The surface covered by the binder is a short strand and several nearby loops, bearing phenylalanine, leucine and proline side chains with acidic residues close by. It belongs to the target, a DUF985 domain-containing protein.

Target sequence: MTQDRSGTGNSAVALIEQLRLQPHPEGGWYRETWRAGTQPGTGGERAAGTAILFLLRAGESSHWHRVDAEELWIWQAGDPLELRLAESDYAEVTSLRLGADVAQGEAPQGVVPTGHWQATRPLTPDEGAHGWSLVSCVVVPGFDFAGFELAPPGWEPGQDTSGQGTSEKGTPGQE

The starting design, and first lead, is a 65-residue minibinder with two helices joined by a loop: MSEEERERLKRILRRMIDINLEIMKIIAEIMKREGQDSPNAEAYEDEYFKSWKIAEFFVEILEAL

Here is the predicted structure of the unmutated complex.
């Protein structure tokens, strides 16, 4: 019973099938696994929290996006994951390496504050790579697509200061 | 293709990109108004991402020019 542990496609494809993941609009593969009810006294129509499983294969990425809630990234398995953040369109991008190797500066969890831009990608090691990264993402209050914004293709925070238009934020090459 | 023709094509591609980004904004506004329990929510999400993928296609062509 010997599996090819260097085989990126086999392990990732099997996980996607076994976990019943589907393509995520921001990139990667996901499934919502938990949705809380409303909390007492909130009067809310919005769930108190949601959680997904999220998988990125080597070479995939989660494109820059933001949500109207806090998001907790919890590394579960596979290769380490880079979580990049920016507070606003023009803020400096910071990053966090999500993973199990605390001694090497990896964090098992990372928090994205409400409204911050976020993007992720696997950090594939040269040797011993799994070829995928698996995380849980918890959103509080629960994810609502109306509060989700996917940045224009090719856009990144912290670039070009000349494009500070309020109504067309993040749109490259307007003319 | 001439430089003039190349620049005209770039302007057309930018306009196509902008149209699709505007469609996404309109869809987002509709979803905010109707809420997550709308019977149309899945269709709005699908159209939002279709427009983004169309914009991505035009960005790729533009970058190759």
């Amino acid at each position: 019973m010997t599996q090819d542990r260097s085989g990126t496609g086999n392990s990732a494809v099997a996980l996607i099938e076994q976990l019943r993941l589907q393509p995520h609009p921001e990139g990667g593969w996901y499934r919502e696994t938990w949705r809380a009810g409303t909390q007492p006294g909130t009067g809310g129509e919005r769930a108190a929290g949601t959680a997904i499983l999220f998988l990125l294969r080597a070479g995939e990425s989660s494109h820059w996006h933001r949500v109207d809630a806090e998001e907790l990234w919890i590394w579960q398995a596979g290769d380490p994951l880079e979580l990049r953040l920016a507070e606003s369109d023009y803020a400096e991008v910071t990053s966090l390496r999500l993973g199990a190797d605390v001694a090497q500066g990896e964090a098992p969890q990372g928090v994205v504050p409400t409204g911050h831009w976020q993007a992720t990608r696997p950090l594939t090691p040269d040797e011993g790579a799994h070829g995928w990264s698996l995380v849980s993402c918890v959103v509080v209050p629960g994810f609502d697509f109306a509060g989700f914004e996917l940045a224009p293709p090719g856009w990144e925070p912290g670039q070009d200061t000349s494009g500070q238009g309020t109504s067309e934020k993040g749109t490259p090459g307007q003319e | 293709m001439s430089e003039e023709e190349r620049e005209r094509l770039k302007r057309i591609l930018r306009r196509m990109i902008d149209i699709n980004l505007e469609i996404m904004k309109i869809i987002a506004e509709i979803m905010k108004r109707e809420g997550q329990d709308s019977p149309n929510a899945e269709a709005y999400e699908d159209e939002y991402f279709k427009s983004w993928k169309i914009a991505e296609f035009f960005v790729e062509i533009l970058e190759a020019l």

Every structure here, and every gain, loss or lack of change, is a computed estimate rather than a measurement.

## Round 1

Q: On the binder's second helix, W52 lies against target H63, L150 and P153 and hydrogen-bonds to the A151 backbone, while binder E56 touches target P153. What do W52I and E56G do together?

A: Predicted affinity falls steeply, and no reliable complex emerges. Isoleucine cannot supply tryptophan's side-chain hydrogen bond, and glycine tends to loosen helices, so either substitution could be responsible.

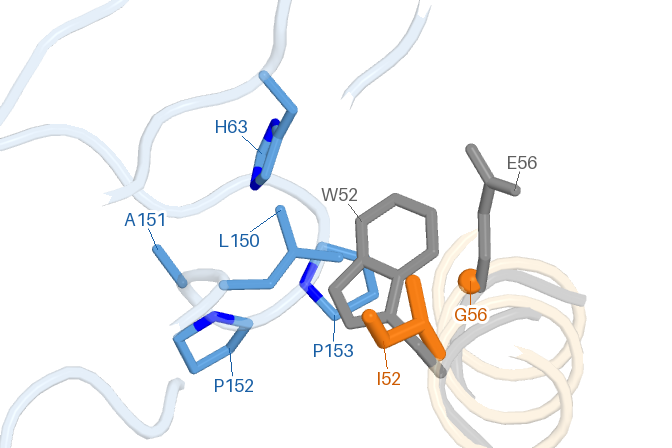
W52I and E56G near target H63, L150, A151 and P153, with old side chains gray, new ones orange and target residues blue. Each close-up shows one of several predicted models, with close polar atoms joined by dashes; the discussion ignores those that don't recur across predictions.

## Round 2

Q: M16G changes a first-helix residue with no lasting target contact, and E56K reverses the charge beside target P153. How does the pair fare?

A: It scores far below the current lead and cannot be placed with confidence. Glycine may destabilize the helix, or lysine may be unwelcome in this design.

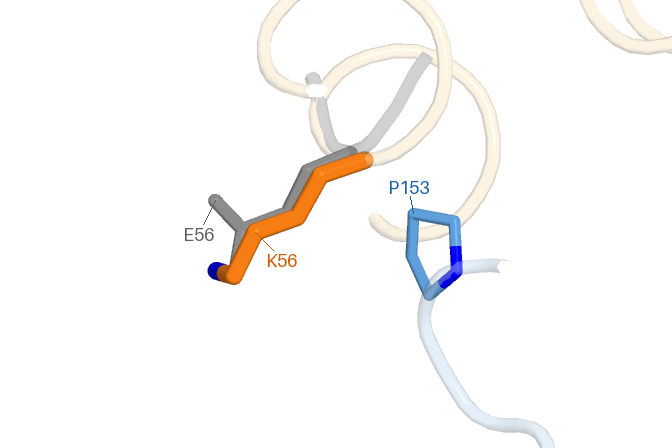
E56K beside target P153.

## Round 3

Q: What happens with E56K alone, replacing the glutamate that rests on target P153?

A: Binding is again predicted to weaken greatly, with no dependable pose. The substitution is therefore enough to harm the starting design, although contact with an uncharged proline does not explain why.

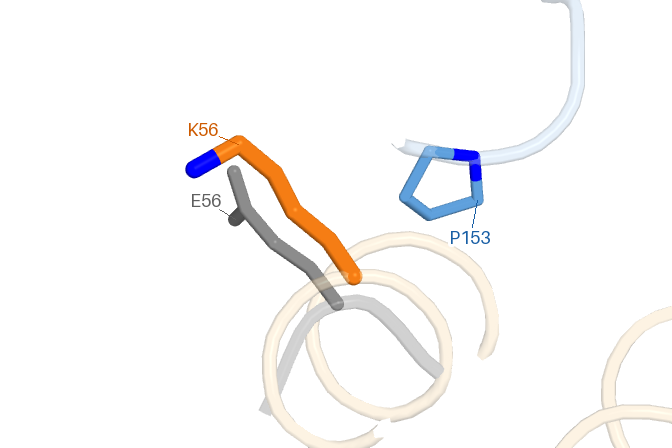
E56K and target P153 in close-up.

## Round 4

Q: Binder F49, on the second helix, nestles among target P25, F145, F148 and L150. What follows when F49Y adds a hydroxyl?

A: Predicted affinity falls sharply. The variant has no convincing placement, perhaps because a polar hydroxyl is costly to bury among these nonpolar side chains.

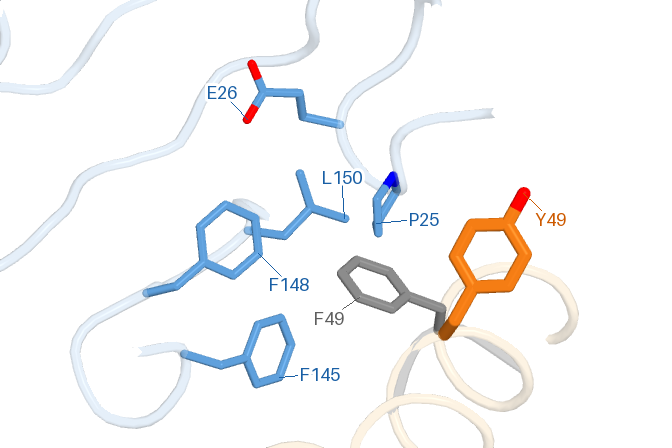
F49Y among target P25, E26, F145, F148 and L150.

## Round 5

Q: Binder loop residue Q36 touches target D144 and hydrogen-bonds to the backbone of target E45. The binder's own E45, on the second helix, meets target F145. How do Q36E and E45L perform?

A: They score below the current lead. The pose shifts, and binder E36 forms a salt bridge with target R35 but sits near the negative charge of target D144. Binder L45 still meets target F145, while binder F49 loses that contact. Repulsion and disturbed packing may outweigh the new bridge.

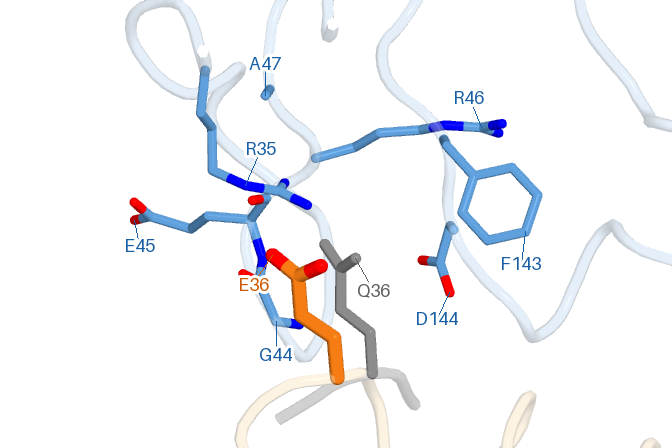
Q36E near target R35, E45 and D144.

## Round 6

Q: M31, on the binder's first helix, leans on target F145. What is the effect of M31Y?

A: Predicted affinity rises, and this variant becomes the current lead. The tyrosine reaches both F145 and A146 on the target, in a shifted pose where binder Q36 no longer rests against target D144. A broad ring probably covers this nonpolar loop better than flexible methionine.

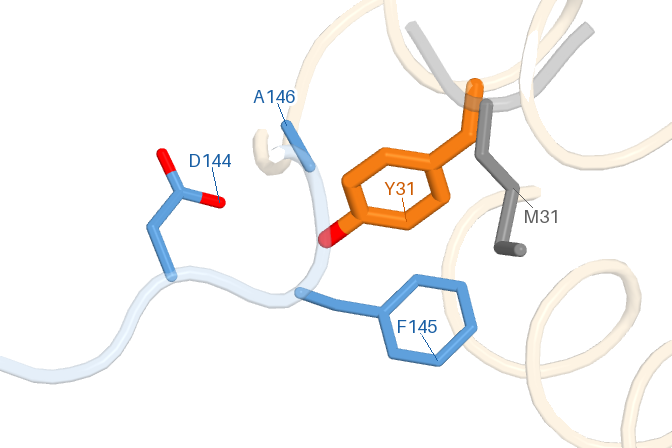
M31Y beside target D144, F145 and A146.

## Round 7

Q: Binder K25, on the first helix, grazes target Q174, and binder E45 contacts target F145. Where do K25Y and E45W leave the design?

A: It scores far below the current lead, without a trustworthy pose. Two large rings replacing charged residues may crowd the interface, but their effects cannot be separated here.

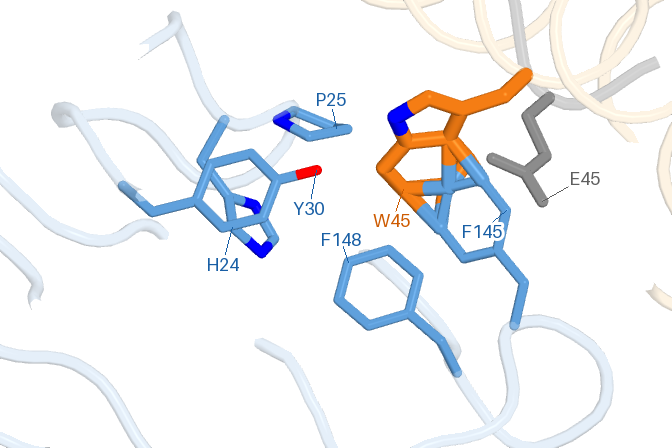
E45W with target H24, P25, Y30, F145 and F148.

## Round 8

Q: D18, on the binder's first helix, only brushes target T166. Does D18V make a difference?

A: It is predicted to weaken binding severely, and no clear binding arrangement remains. So faint a contact does not explain the loss, though branched, nonpolar valine may suit this helical site poorly.

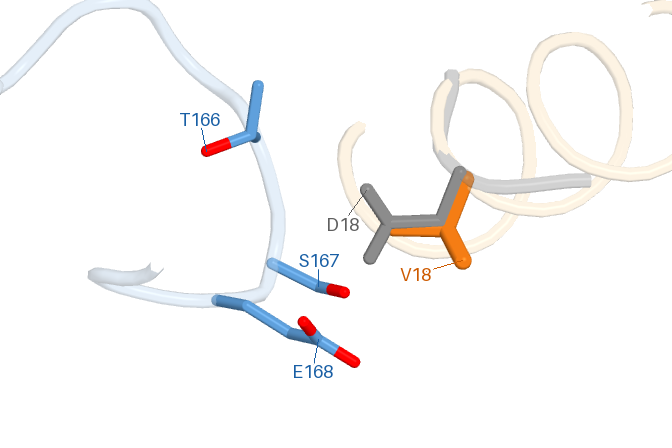
D18V near target T166, S167 and E168.

## Round 9

Q: Binder R14, on the first helix, skims target S167. Binder Y48, on the second, lies against target F145, F148 and L150 and hydrogen-bonds to the L150 backbone. What comes of R14L with Y48F?

A: Predicted affinity falls a long way, leaving the pose uncertain. Phenylalanine keeps the ring but lacks the hydroxyl, so a lost hydrogen bond is a plausible cause. R14L may also contribute.

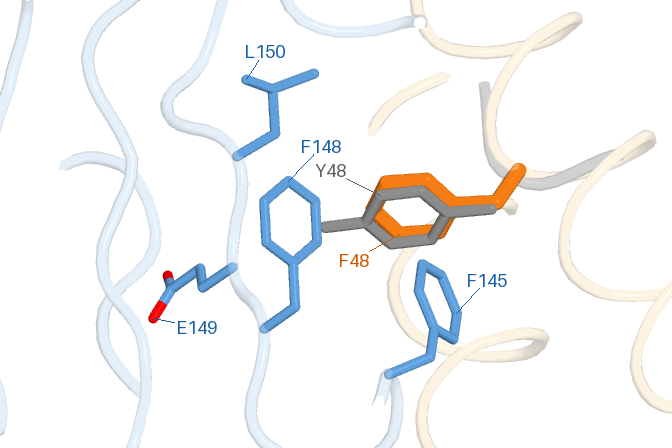
Y48F beside target F145, F148, E149 and L150.

## Round 10

Q: W52N replaces the ring that meets target H63, L150, A151 and P153, and L62Q changes a second-helix residue with no stable target contact. What is the result?

A: The variant scores below the current lead by a large margin and finds no reliable position. Asparagine is probably too small to span tryptophan's site, while glutamine could disturb packing between the binder's helices.

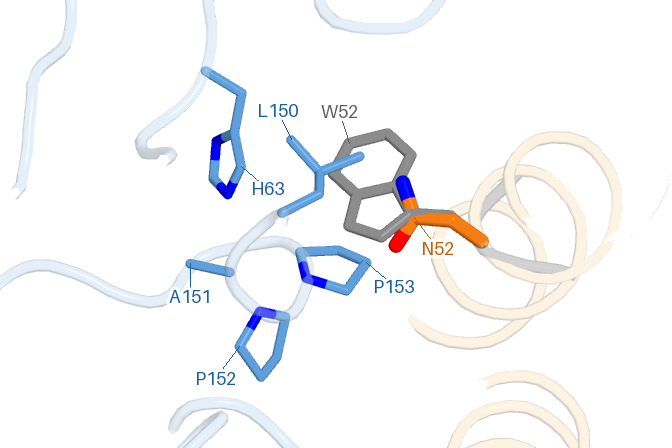
W52N near target H63, L150, A151 and P153.

## Round 11

Q: Neither E60 nor E63, near the end of the binder's second helix, keeps contact with the target. How do E60D and E63N affect the design?

A: Together they are predicted to strengthen binding, and both join Y31 in the current lead. Neither new residue steadily touches the target, so contacts do not explain the gain. Carrying less negative charge might help against an acidic target.

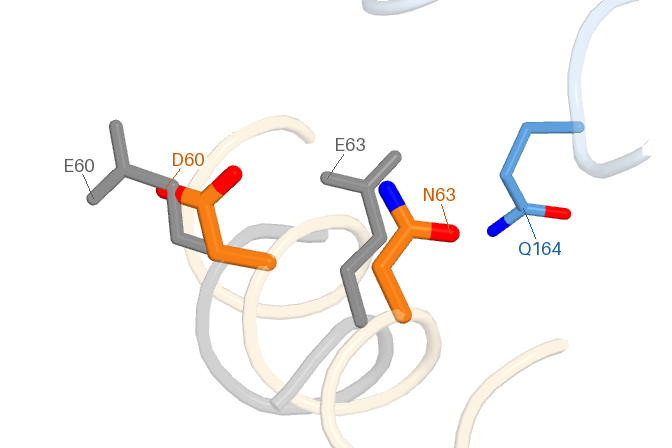
E60D and E63N with target Q164.

## Round 12

Q: Binder Y31 covers target F145 and A146, and binder W52 still engages target H63, L150, A151 and P153. What happens with Y31M and W52F?

A: Predicted affinity falls heavily, and no credible complex forms. Y31M undoes an earlier gain, while W52F shrinks the ring and removes its hydrogen-bond donor. Both may matter.

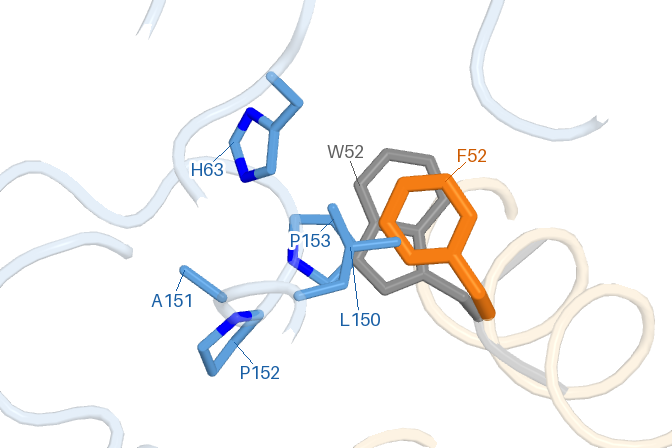
W52F beside target H63, L150, A151 and P153.

## Round 13

Q: Binder K32, on the first helix, touches target A146, whereas binder N63 has no consistent target partner. How does K32W with N63M compare?

A: The pair scores far below the current lead, and its placement is unresolved. Tryptophan may be too bulky beside the target loop, though an effect of the methionine cannot be excluded.

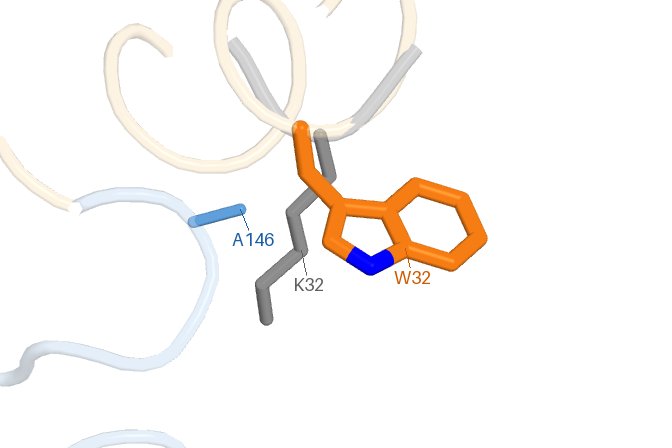
K32W next to target A146.

## Round 14

Q: Binder F49 now contacts target P25, E26, F145, F148 and L150, and binder N63 still lacks a steady contact. What do F49I and N63Q bring?

A: Predicted affinity is essentially unchanged, so neither is carried forward. Binder I49 touches only target P25, and Q63 gains no partner. An aromatic ring at 49 thus seems dispensable if the side chain stays nonpolar, unless N63Q masks a loss.

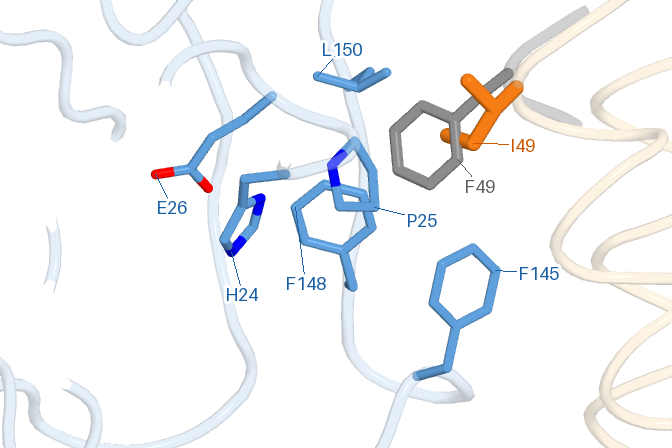
F49I among target P25, E26, F145, F148 and L150.

## Round 15

Q: Binder A55 sits against target P153, one helical turn from W52 and its contacts with target H63, L150, A151 and P153. How do W52Y and A55L fare?

A: They are predicted to weaken binding greatly, and no pose is dependable. Tyrosine's donor sits differently from tryptophan's and may miss the target backbone, while leucine may crowd the proline.

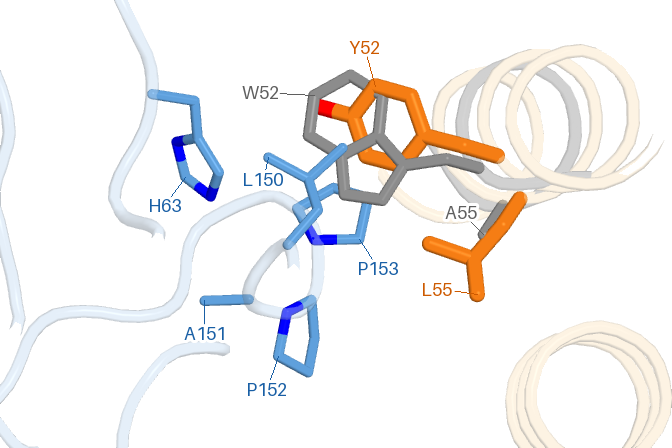
W52Y and A55L near target H63, L150, A151 and P153.

## Round 16

Q: In the current lead, K25 makes no persistent target contact. What does K25F do on its own?

A: Predicted affinity falls drastically, with no well-defined complex. The contacts offer no explanation, but both variants with a ring here score poorly, suggesting that the position prefers a flexible, charged side chain.

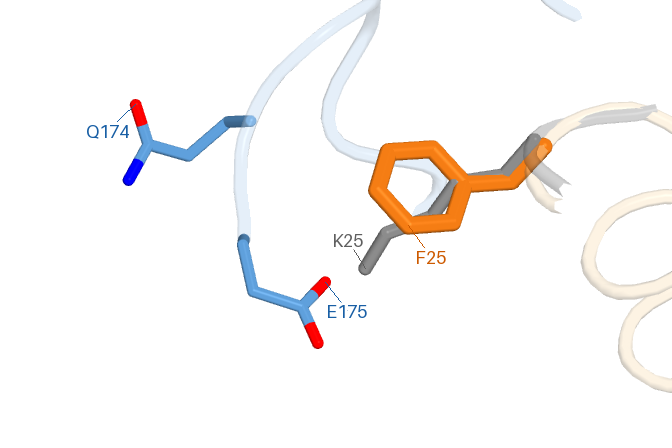
K25F with target Q174 and E175.

## Round 17

Q: Binder A28, on the first helix, has no regular target contact, and binder E56 rests on target P153. What follows from A28M with E56K?

A: This variant scores above the current lead and replaces it. In a shifted pose, binder M28 reaches target F145 and A146, K56 keeps the contact with target P153, and binder K53 gains a hydrogen bond to the target P25 backbone. Methionine plausibly fills space that alanine leaves empty. E56K alone harms the starting design, so its effect may depend on the surrounding sequence and pose, and neither substitution is isolated in this setting.

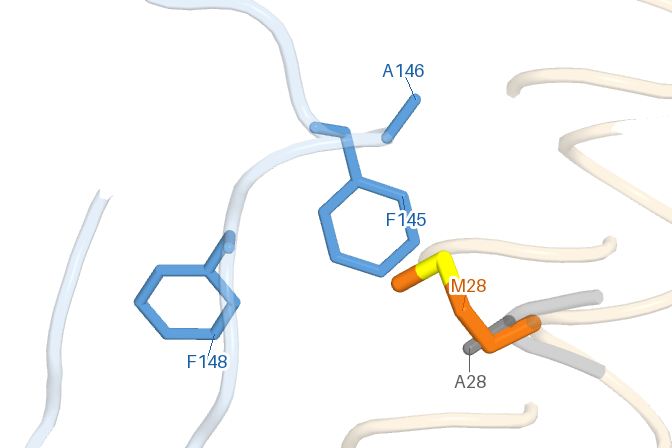
A28M beside target F145, A146 and F148.

## The resulting design

The best design overall carries A28M, M31Y, E56K, E60D and E63N. It scores far above the start, and its interface is predicted with confidence.

Final sequence: MSEEERERLKRILRRMIDINLEIMKIIMEIYKREGQDSPNAEAYEDEYFKSWKIAKFFVDILNAL

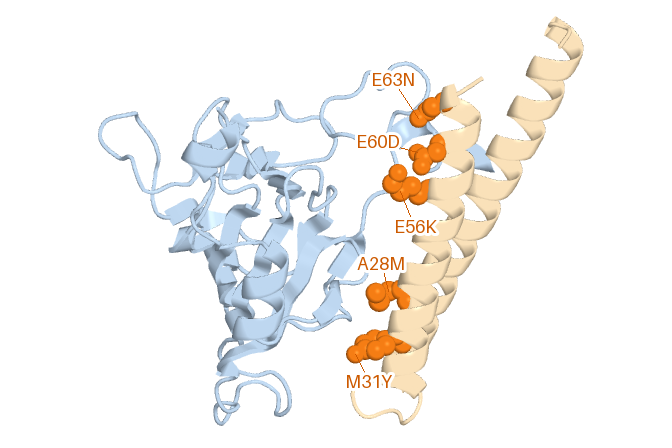
The whole final complex, with the target pale blue, the binder pale orange and side chains that differ from the start as orange spheres.

## What this target wants from a binder

The predictions favor nonpolar coverage of the target from F145 to P153, secured by hydrogen bonds to its backbone. Binder Y48 and W52 do both jobs, bonding to target L150 and A151 respectively. Every variant replacing either scores far lower, although each also carries a second substitution.

Over target F145 and A146, the predictions favor tyrosine at binder position 31, accompanied in the best design by M28, K32 and E45. Position 49 appears to need a nonpolar side chain, either phenylalanine or isoleucine, and nearby binder K53 bonds to the target P25 backbone. Binder L21 covers target P152, while A55, K56 and V59 gather around target P153. Away from the interface, binder D60 and N63 are favored as a pair.

The predictions argue against tyrosine at binder position 49, valine at 18 and aromatic rings at 25. Paired substitutions suggest, less firmly, avoiding glycine within the helices, a negative charge near target D144, and extra bulk at binder positions 32, 45 or 55. Lysine at 56 is favored only alongside the best design's other substitutions.